A phenylalanine at the very end of the chain is the most distinctive residue of this site on the DUF6497 family protein from Roseivivax marinus. In the starting model, a 91-residue minibinder gathers a helix and a strand around that ring and lays its three-stranded sheet across the neighbouring surface.

Target: MAHADTHGPTIVKLADPGAIDVPSGQNVTLHEVLSEPDGLYRARFVAPDLDVGAGDLDVLTDDAEALCVEVVLPLLDAAALDAARVVVSLSAEPVPFGVAAPEVAQTFESFRIGDEACIWEAF

Starting binder: SIIEISPEFKKRIKERVQKVAKELGLKAVRQNLKVFDEGYFDVWIMVKNEKGNIKSAEYREPYPKEELEKQILEAFEELIEELKEALEKEQ

Computed backbone of the complex, before any changes:
Amino acid sequence: MAHADTHGPTIVKLADPGAIDVPSGQNVTLHEVLSEPDGLYRARFVAPDLDVGAGDLDVLTDDAEALCVEVVLPLLDAAALDAARVVVSLSAEPVPFGVAAPEVAQTFESFRIGDEACIWEAF
Amino acid sequence: SIIEISPEFKKRIKERVQKVAKELGLKAVRQNLKVFDEGYFDVWIMVKNEKGNIKSAEYREPYPKEELEKQILEAFEELIEELKEALEKEQ
Repeated sequence: MAHADTHGPTIVKLADPGAIDVPSGQNVTLHEVLSEPDGLYRARFVAPDLDVGAGDLDVLTDDAEALCVEVVLPLLDAAALDAARVVVSLSAEPVPFGVAAPEVAQTFESFRIGDEACIWEAF
Repeated sequence: SIIEISPEFKKRIKERVQKVAKELGLKAVRQNLKVFDEGYFDVWIMVKNEKGNIKSAEYREPYPKEELEKQILEAFEELIEELKEALEKEQ
């Protein structure tokens, strides 16, 4: 029998975070969380008012960091899941994972997880 | 498992991305790459046009083991081109 290894992320069902507050004040809802190898989690948020065109990049990064520290880590901890890395994404509408959707406003920020901290990583 | 990306290849990515973006009238703001030994990689990039409009996207591509670095560089080039087209349609 040929080995069939199902790659890619696994949907993780976490508790409802309830109301979400971010520094920009924009509306954000958690759409889905995906599990990847090596303790990587992808927390995918929908933000219908996401505006990357006139926005300050620091504001977008601040929102993502707040989501990582205040929403994602607590939800993972409540589920007894340990994260080594978290990718926070915001999109103006739901987007399938793994597919470029260049027409949709989106941001992605990657974090390494320390002691109750999300440390931003980019190159 | 996530495969560590060498500093030398990260530099090649940055150089190629900056060159392609500049040729298209864009600034490459930042990028990311994750390579999985399970046989796929994720490329992400954020670009900005002269008006200050920003676009970013991420996608996953499967890969054969040969010529992986070339395939990754081509993936970044193709994604930047797609983002350029999307920015033009919004104007």

Every structure and verdict here comes from computer modelling, with nothing measured at the bench. Each candidate carries mutations in the binder and is compared with the parent, the best design so far.

What happens when aspartate 42 goes to alanine? This middle-strand residue forms a salt bridge with the target's Arg42, close to the like charge of its Glu36.

Prediction: The mutation is predicted to destabilize the complex severely, leaving no reliable pose. The salt bridge probably outweighs any repulsion.

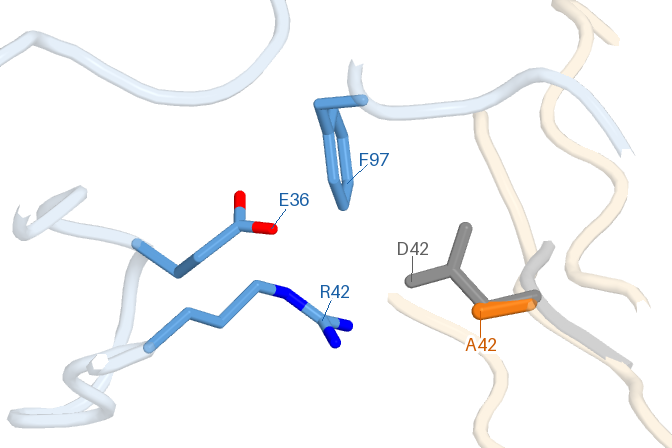
Aspartate 42 to alanine, overlaid on the parent's pose, with the old side chain gray, the new one orange and target Glu36, Arg42 and Phe97 blue. Here and below, any dashes link polar atoms that lie close in one sampled model; the description keeps to bonds found in a majority of the models.

How about glutamate 58 to leucine? From the third strand, the glutamate pairs with target Arg42 and rests against Phe108.

Prediction: The modelled interface deteriorates sharply, and the binder's placement becomes uncertain. Leucine might suit an aromatic neighbour, but it cannot balance an arginine's charge.

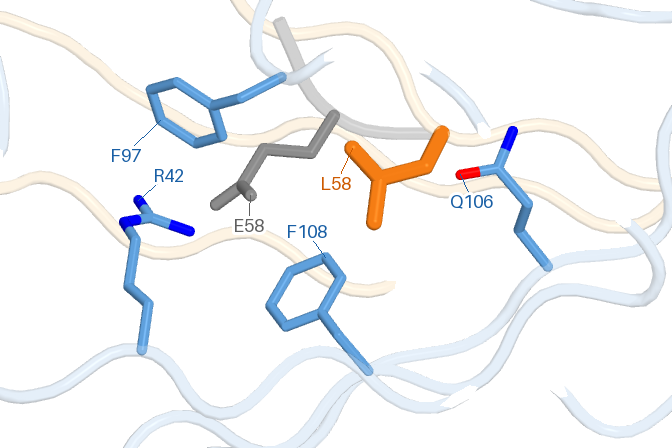
Glutamate 58 to leucine, with target Arg42, Phe97 and Phe108.

What do glutamate 4 to arginine and lysine 55 to arginine do together? The glutamate, in a loop, has no steady partner; the third-strand lysine hydrogen bonds to the target backbone at Pro102 and Glu103.

Prediction: The pair is predicted to be harmless, without improving on the parent. Binder Arg4 stays unengaged and Arg55 only grazes the target. A new backbone hydrogen bond from binder Ile54 to target Val52 may offset the lost bonds.

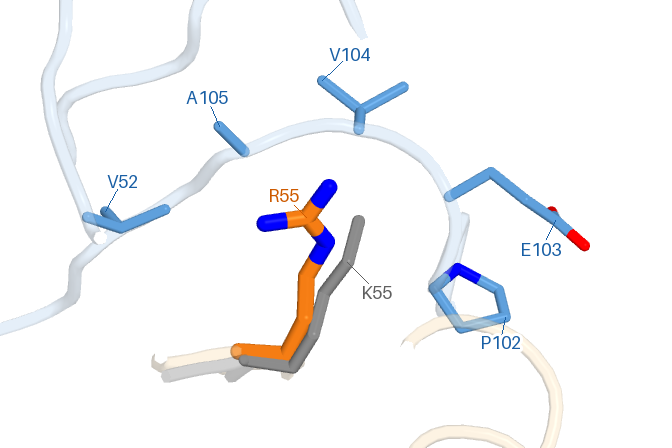
Lysine 55 to arginine, with target Val52, Pro102, Glu103 and Val104.

What about phenylalanine 36 to methionine with serine 56 to histidine? The first-strand ring lies against target Glu36, Pro37 and Leu40, while the serine hydrogen bonds to the backbone of target Gln106.

Prediction: This candidate is predicted to bind far worse and finds no dependable pose. Losing a flat ring or crowding the serine's place could each be responsible.

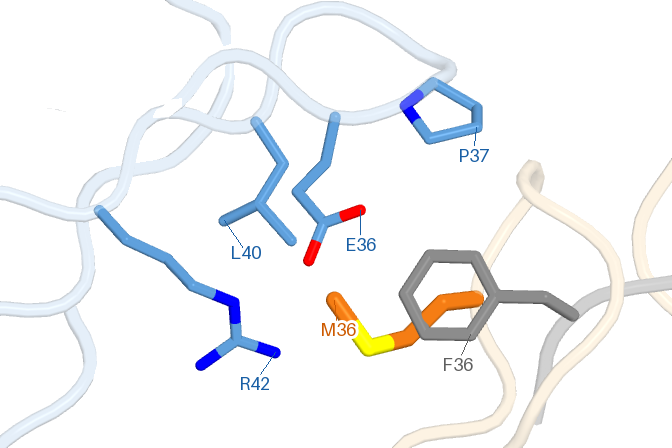
Phenylalanine 36 to methionine, overlaid on the parent's pose, with target Glu36, Pro37 and Leu40.

What follows from arginine 60 to methionine? This third-strand arginine sits near the target's Arg42, forms a salt bridge with its Glu36, leans on Phe97 and pairs backbones with Gly98.

Prediction: The swap is predicted to be very harmful, with no convincing pose. Methionine keeps much of the length, so the charged tip is probably what matters.

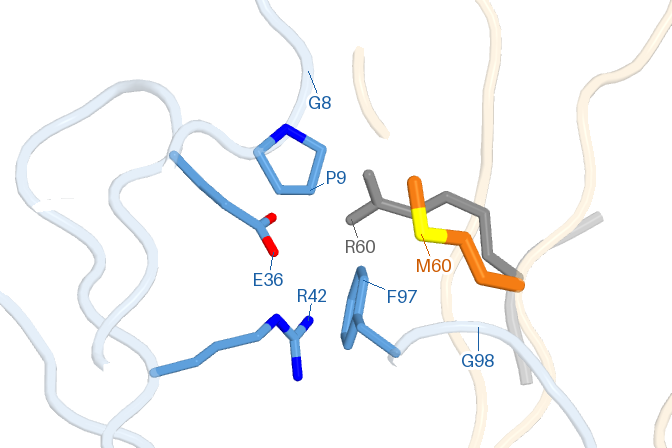
Arginine 60 to methionine, with target Glu36, Arg42, Phe97 and Gly98.

How do arginine 30 to valine and isoleucine 54 to valine fare? The first-strand arginine pairs with target Glu109 and touches Trp120; the third-strand isoleucine meets target Val52 and Leu57.

Prediction: Together they are predicted to destabilize the complex greatly, and no trustworthy pose emerges. The lost salt bridge is a plausible cause, though both side chains shrink at once.

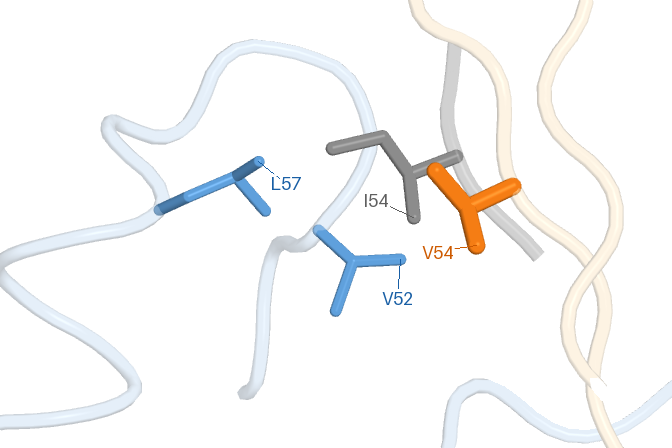
Isoleucine 54 to valine, overlaid on the parent's pose, with target Val52 and Leu57.

What does lysine 34 to phenylalanine do? The lysine, on the first strand, lies along target Leu40 and hydrogen bonds to Ser110.

Prediction: The modelled interface improves, and this candidate becomes the parent. The ring covers target Leu40, Arg85 and Val87, a patch that seems to suit a broad nonpolar group. Binder Asn32 takes over the bond to Ser110, and binder Glu4 gains a salt bridge with Arg85, although binder Glu58 loses its pairing with target Arg42.

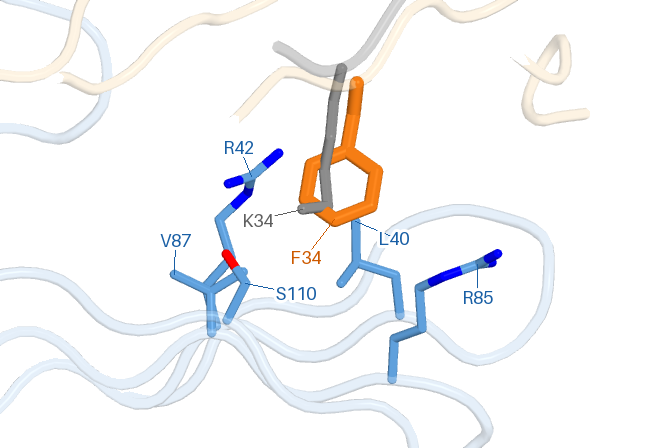
Lysine 34 to phenylalanine, with target Leu40, Arg85, Val87 and Ser110.

What comes of arginine 16 to alanine? This first-helix residue has no lasting contact with the target.

Prediction: The mutation is predicted to be neutral, so the parent stays. Alanine is equally unengaged, as expected away from the interface.

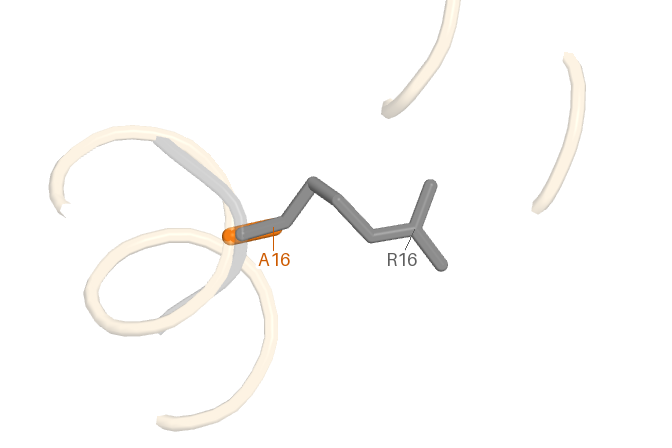
Arginine 16 to alanine, with no target residue near enough to draw.

How does isoleucine 54 to arginine fare? The isoleucine nestles against target Val52 and Leu57 and shares a backbone hydrogen bond with Val52.

Prediction: The modelled interface holds about level, and the mutation is not kept. Arginine touches the same residues and hydrogen bonds to the target backbone at Val52, Gly53 and Gly55. Its long carbon stem may stand in for isoleucine.

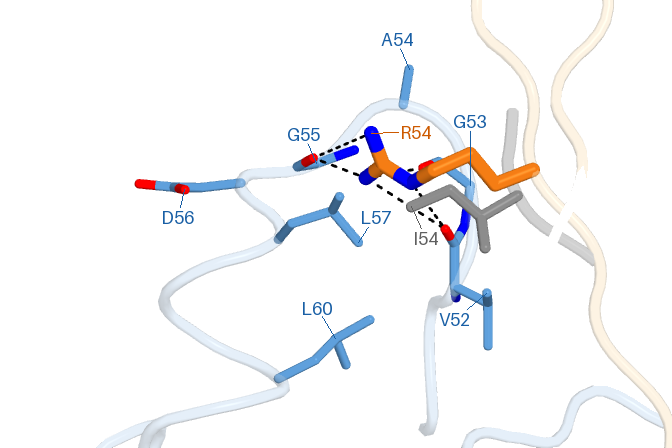
Isoleucine 54 to arginine, with target Val52, Gly53, Gly55 and Leu57.

What about glutamate 4 to tryptophan? In this parent, the loop glutamate pairs with target Arg85.

Prediction: Binding is predicted to be about the same, and the parent stands. Tryptophan finds no steady partner, which suggests that this salt bridge contributes little.

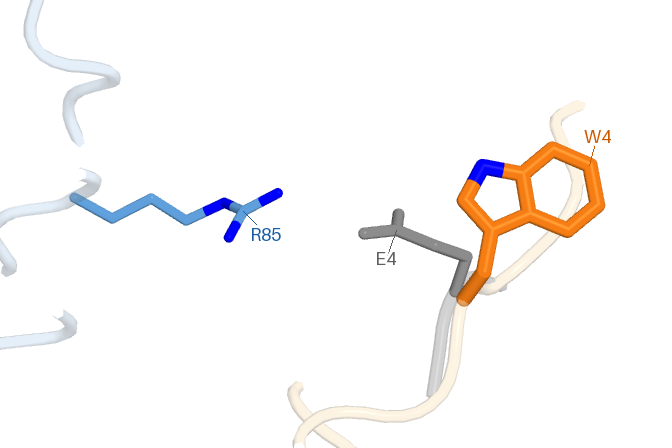
Glutamate 4 to tryptophan, with target Arg85.

What happens with phenylalanine 36 to leucine and glutamate 58 to alanine? The ring covers target Glu36, Pro37 and Leu40. The glutamate now pairs with target Arg44, touches Phe97 and Phe108, and makes a backbone hydrogen bond with Ala100.

Prediction: The modelled interface deteriorates badly and the binder shifts. Of those partners, leucine keeps only Leu40 and alanine only Phe108. Lost packing and lost charge may both contribute.

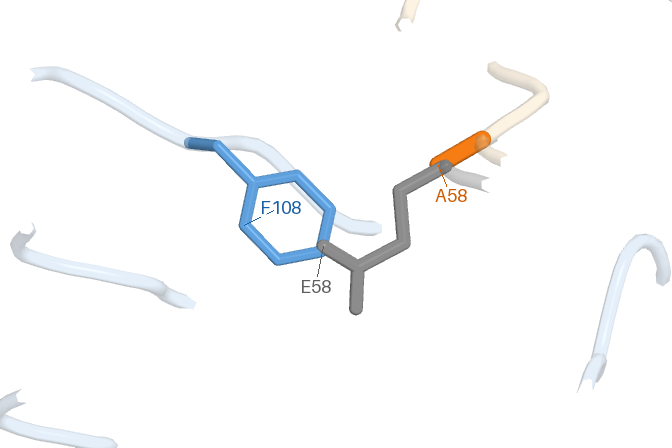
Glutamate 58 to alanine, with the parent overlaid on the new pose and target Phe108 shown.

How about arginine 30 to lysine with leucine 33 to tyrosine? The arginine engages target Thr61, Glu109 and Trp120, and the leucine, on the same strand, sits against the target's terminal Phe123.

Prediction: This candidate is predicted to bind worse. Lysine preserves the Glu109 salt bridge, but tyrosine makes no steady contact, and binder Lys10 and Ile13 also lose Phe123. The bulkier ring may disturb the pocket around that residue.

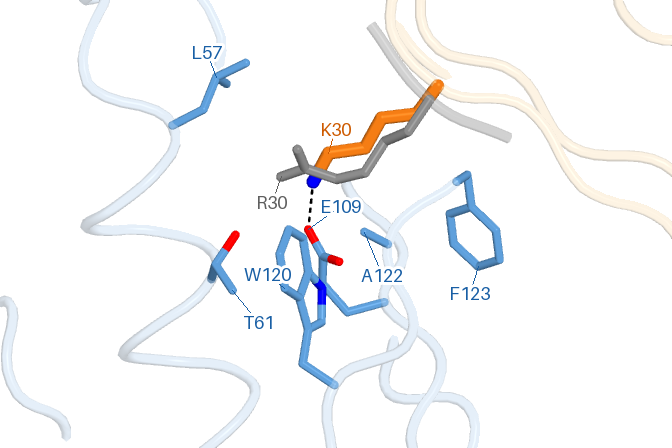
Arginine 30 to lysine, with target Thr61, Glu109, Trp120 and Phe123.

What do glutamate 58 to valine and leucine 79 to isoleucine bring? The glutamate links target Arg44, Phe97, Ala100 and Phe108; the leucine, in the second helix, just brushes Ala100.

Prediction: The pair is predicted to be harmful. Isoleucine settles against Ala100, and valine keeps both aromatic contacts but loses the salt bridge and backbone bond. Every candidate that removes this acid has suffered, which points to its charge.

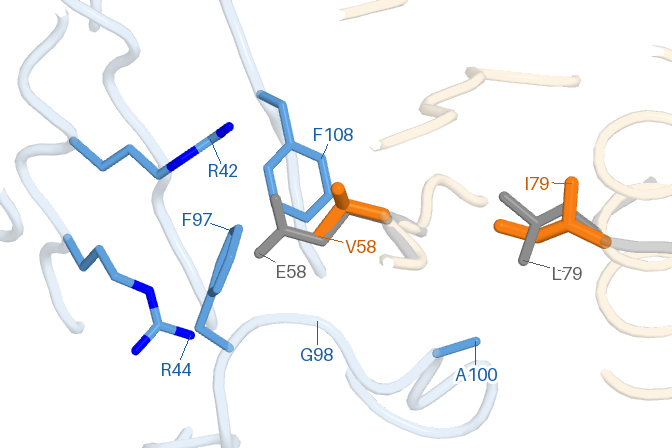
Glutamate 58 to valine and leucine 79 to isoleucine, with target Arg44, Phe97, Ala100 and Phe108.

What is the effect of leucine 83 to alanine? This second-helix leucine rests on target Pro102.

Prediction: The mutation is predicted to destabilize the complex. Alanine no longer holds the contact, presumably because it is too short to cover the proline's nonpolar ring.

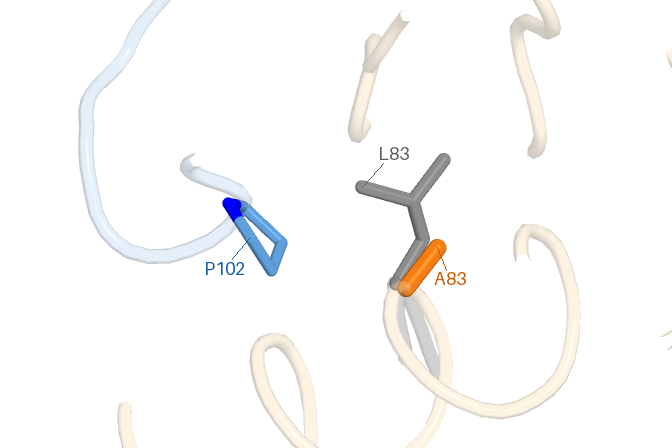
Leucine 83 to alanine, with target Pro102.

What about arginine 30 to lysine with asparagine 53 to leucine? The arginine meets target Thr61, Glu109 and Trp120, and the third-strand asparagine touches target Gly53.

Prediction: This candidate is predicted to bind better and becomes the parent. Lysine retains the Thr61 hydrogen bond and Glu109 salt bridge, while leucine only skims target Val52 and Gly53. The contacts do not explain the gain, and neither mutation can be credited alone. The result does make tyrosine 33 the likelier problem in the earlier pairing.

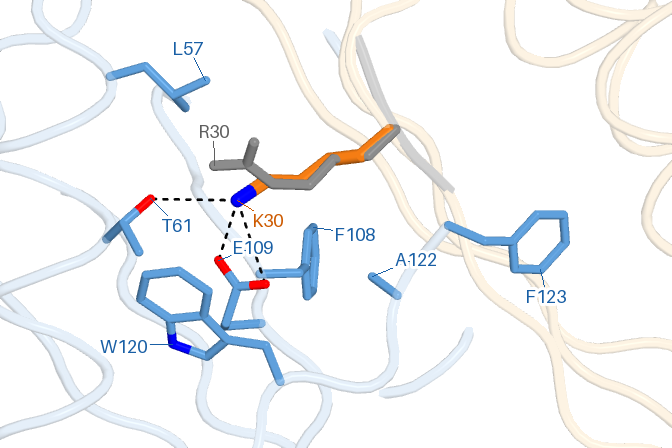
Arginine 30 to lysine, with target Leu57, Thr61, Glu109 and Trp120.

How does tryptophan 44 to phenylalanine fare? From the middle strand, the tryptophan spans target Phe108, Glu109 and Ala122 and hydrogen bonds to Ser110.

Prediction: The modelled interface deteriorates steeply. Phenylalanine reaches only Phe108, and binder Asn32 loses Ser110 too. The larger ring and its hydrogen-bonding nitrogen probably both count.

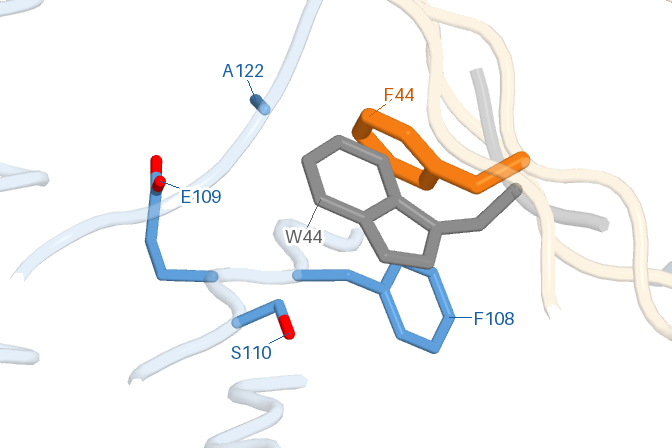
Tryptophan 44 to phenylalanine, with target Phe108, Glu109, Ser110 and Ala122.

What does valine 29 to glutamine do? The first-strand valine touches target Leu57.

Prediction: The change is predicted to be harmless but offers no advantage, so it is dropped. Glutamine keeps the contact, suggesting that this spot has room for a polar tip.

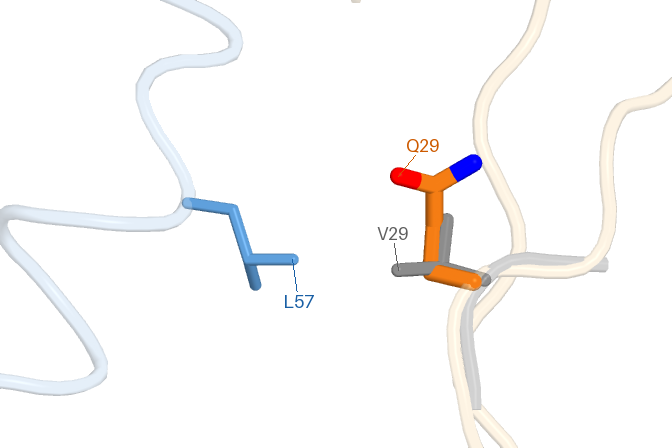
Valine 29 to glutamine, with target Leu57.

What follows from asparagine 32 to lysine? This first-strand asparagine hydrogen bonds to target Ser110 and fits against Ala122.

Prediction: The candidate is predicted to bind much worse. Lysine gains a salt bridge with target Glu109 and a hydrogen bond to the Glu121 backbone, but binder Gln31 and Leu33 lose contacts with Phe123. The longer side chain seems to disturb the target's tail, at a cost the new bonds cannot repay.

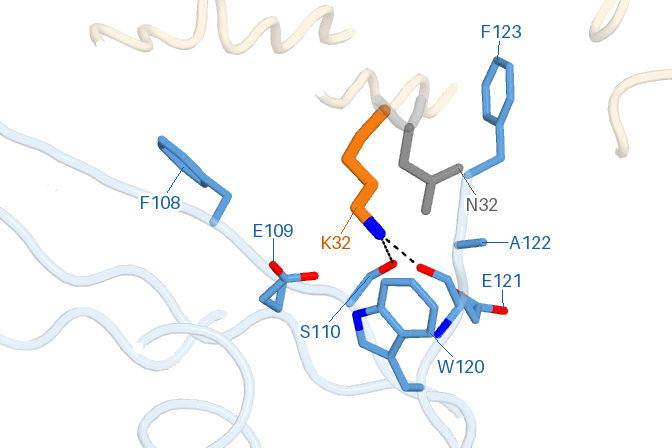
Asparagine 32 to lysine, with target Glu109, Ser110, Glu121 and Phe123.

How about phenylalanine 34 to aspartate? The ring lies over target Leu40, Arg85 and Val87.

Prediction: The mutation is predicted to be harmful. Aspartate forms a salt bridge with Arg85 but abandons Leu40 and Val87. As with lysine here, a charged group appears to be worth less than nonpolar coverage.

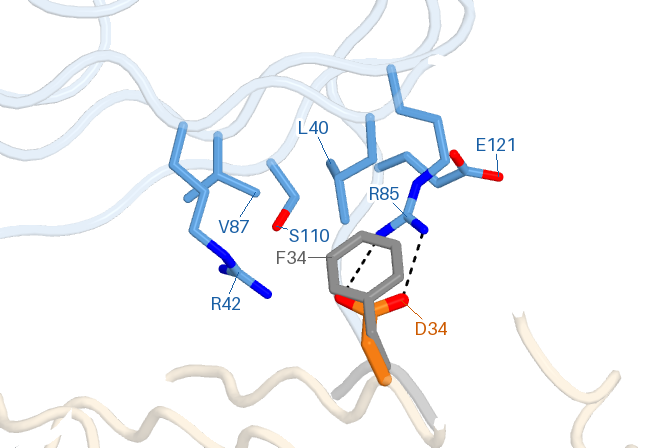
Phenylalanine 34 to aspartate, with target Leu40, Arg85 and Val87.

The best design overall carries lysine 34 to phenylalanine, arginine 30 to lysine and asparagine 53 to leucine. It has a confidently modelled interface and is predicted to bind far better than the start.

Final binder: SIIEISPEFKKRIKERVQKVAKELGLKAVKQNLFVFDEGYFDVWIMVKNEKGLIKSAEYREPYPKEELEKQILEAFEELIEELKEALEKEQ

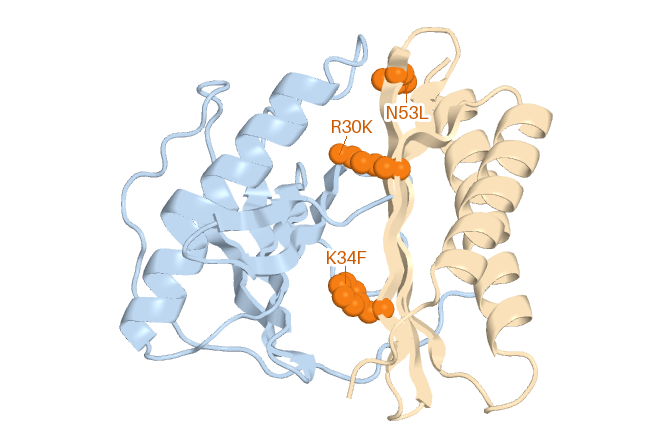
The final complex, with the target pale blue, the binder pale orange and the mutated side chains as orange spheres.

For this target, the predictions favor a binder sheet that combines large rings with well-placed charges. Binder position 34 prefers phenylalanine over the target's Leu40 and Val87, position 44 needs tryptophan beside Phe108 and Ser110, and position 83 wants leucine's reach to Pro102. The binder's Asp42, Glu58 and Arg60 should keep their charges, facing the target's Arg42, Arg44 and Glu36 respectively. A short polar asparagine suits position 32, with Gln31 beside it holding the target's Phe123. Paired mutations suggest, less firmly, keeping binder Phe36, Leu33 and a positive charge at position 30.

Binder positions 4, 16, 29, 54 and 55 look more forgiving. The changes to avoid are neutralizing the central charges, shrinking the key nonpolar side chains, and trading packing or the hold on the target's terminal phenylalanine for a new salt bridge.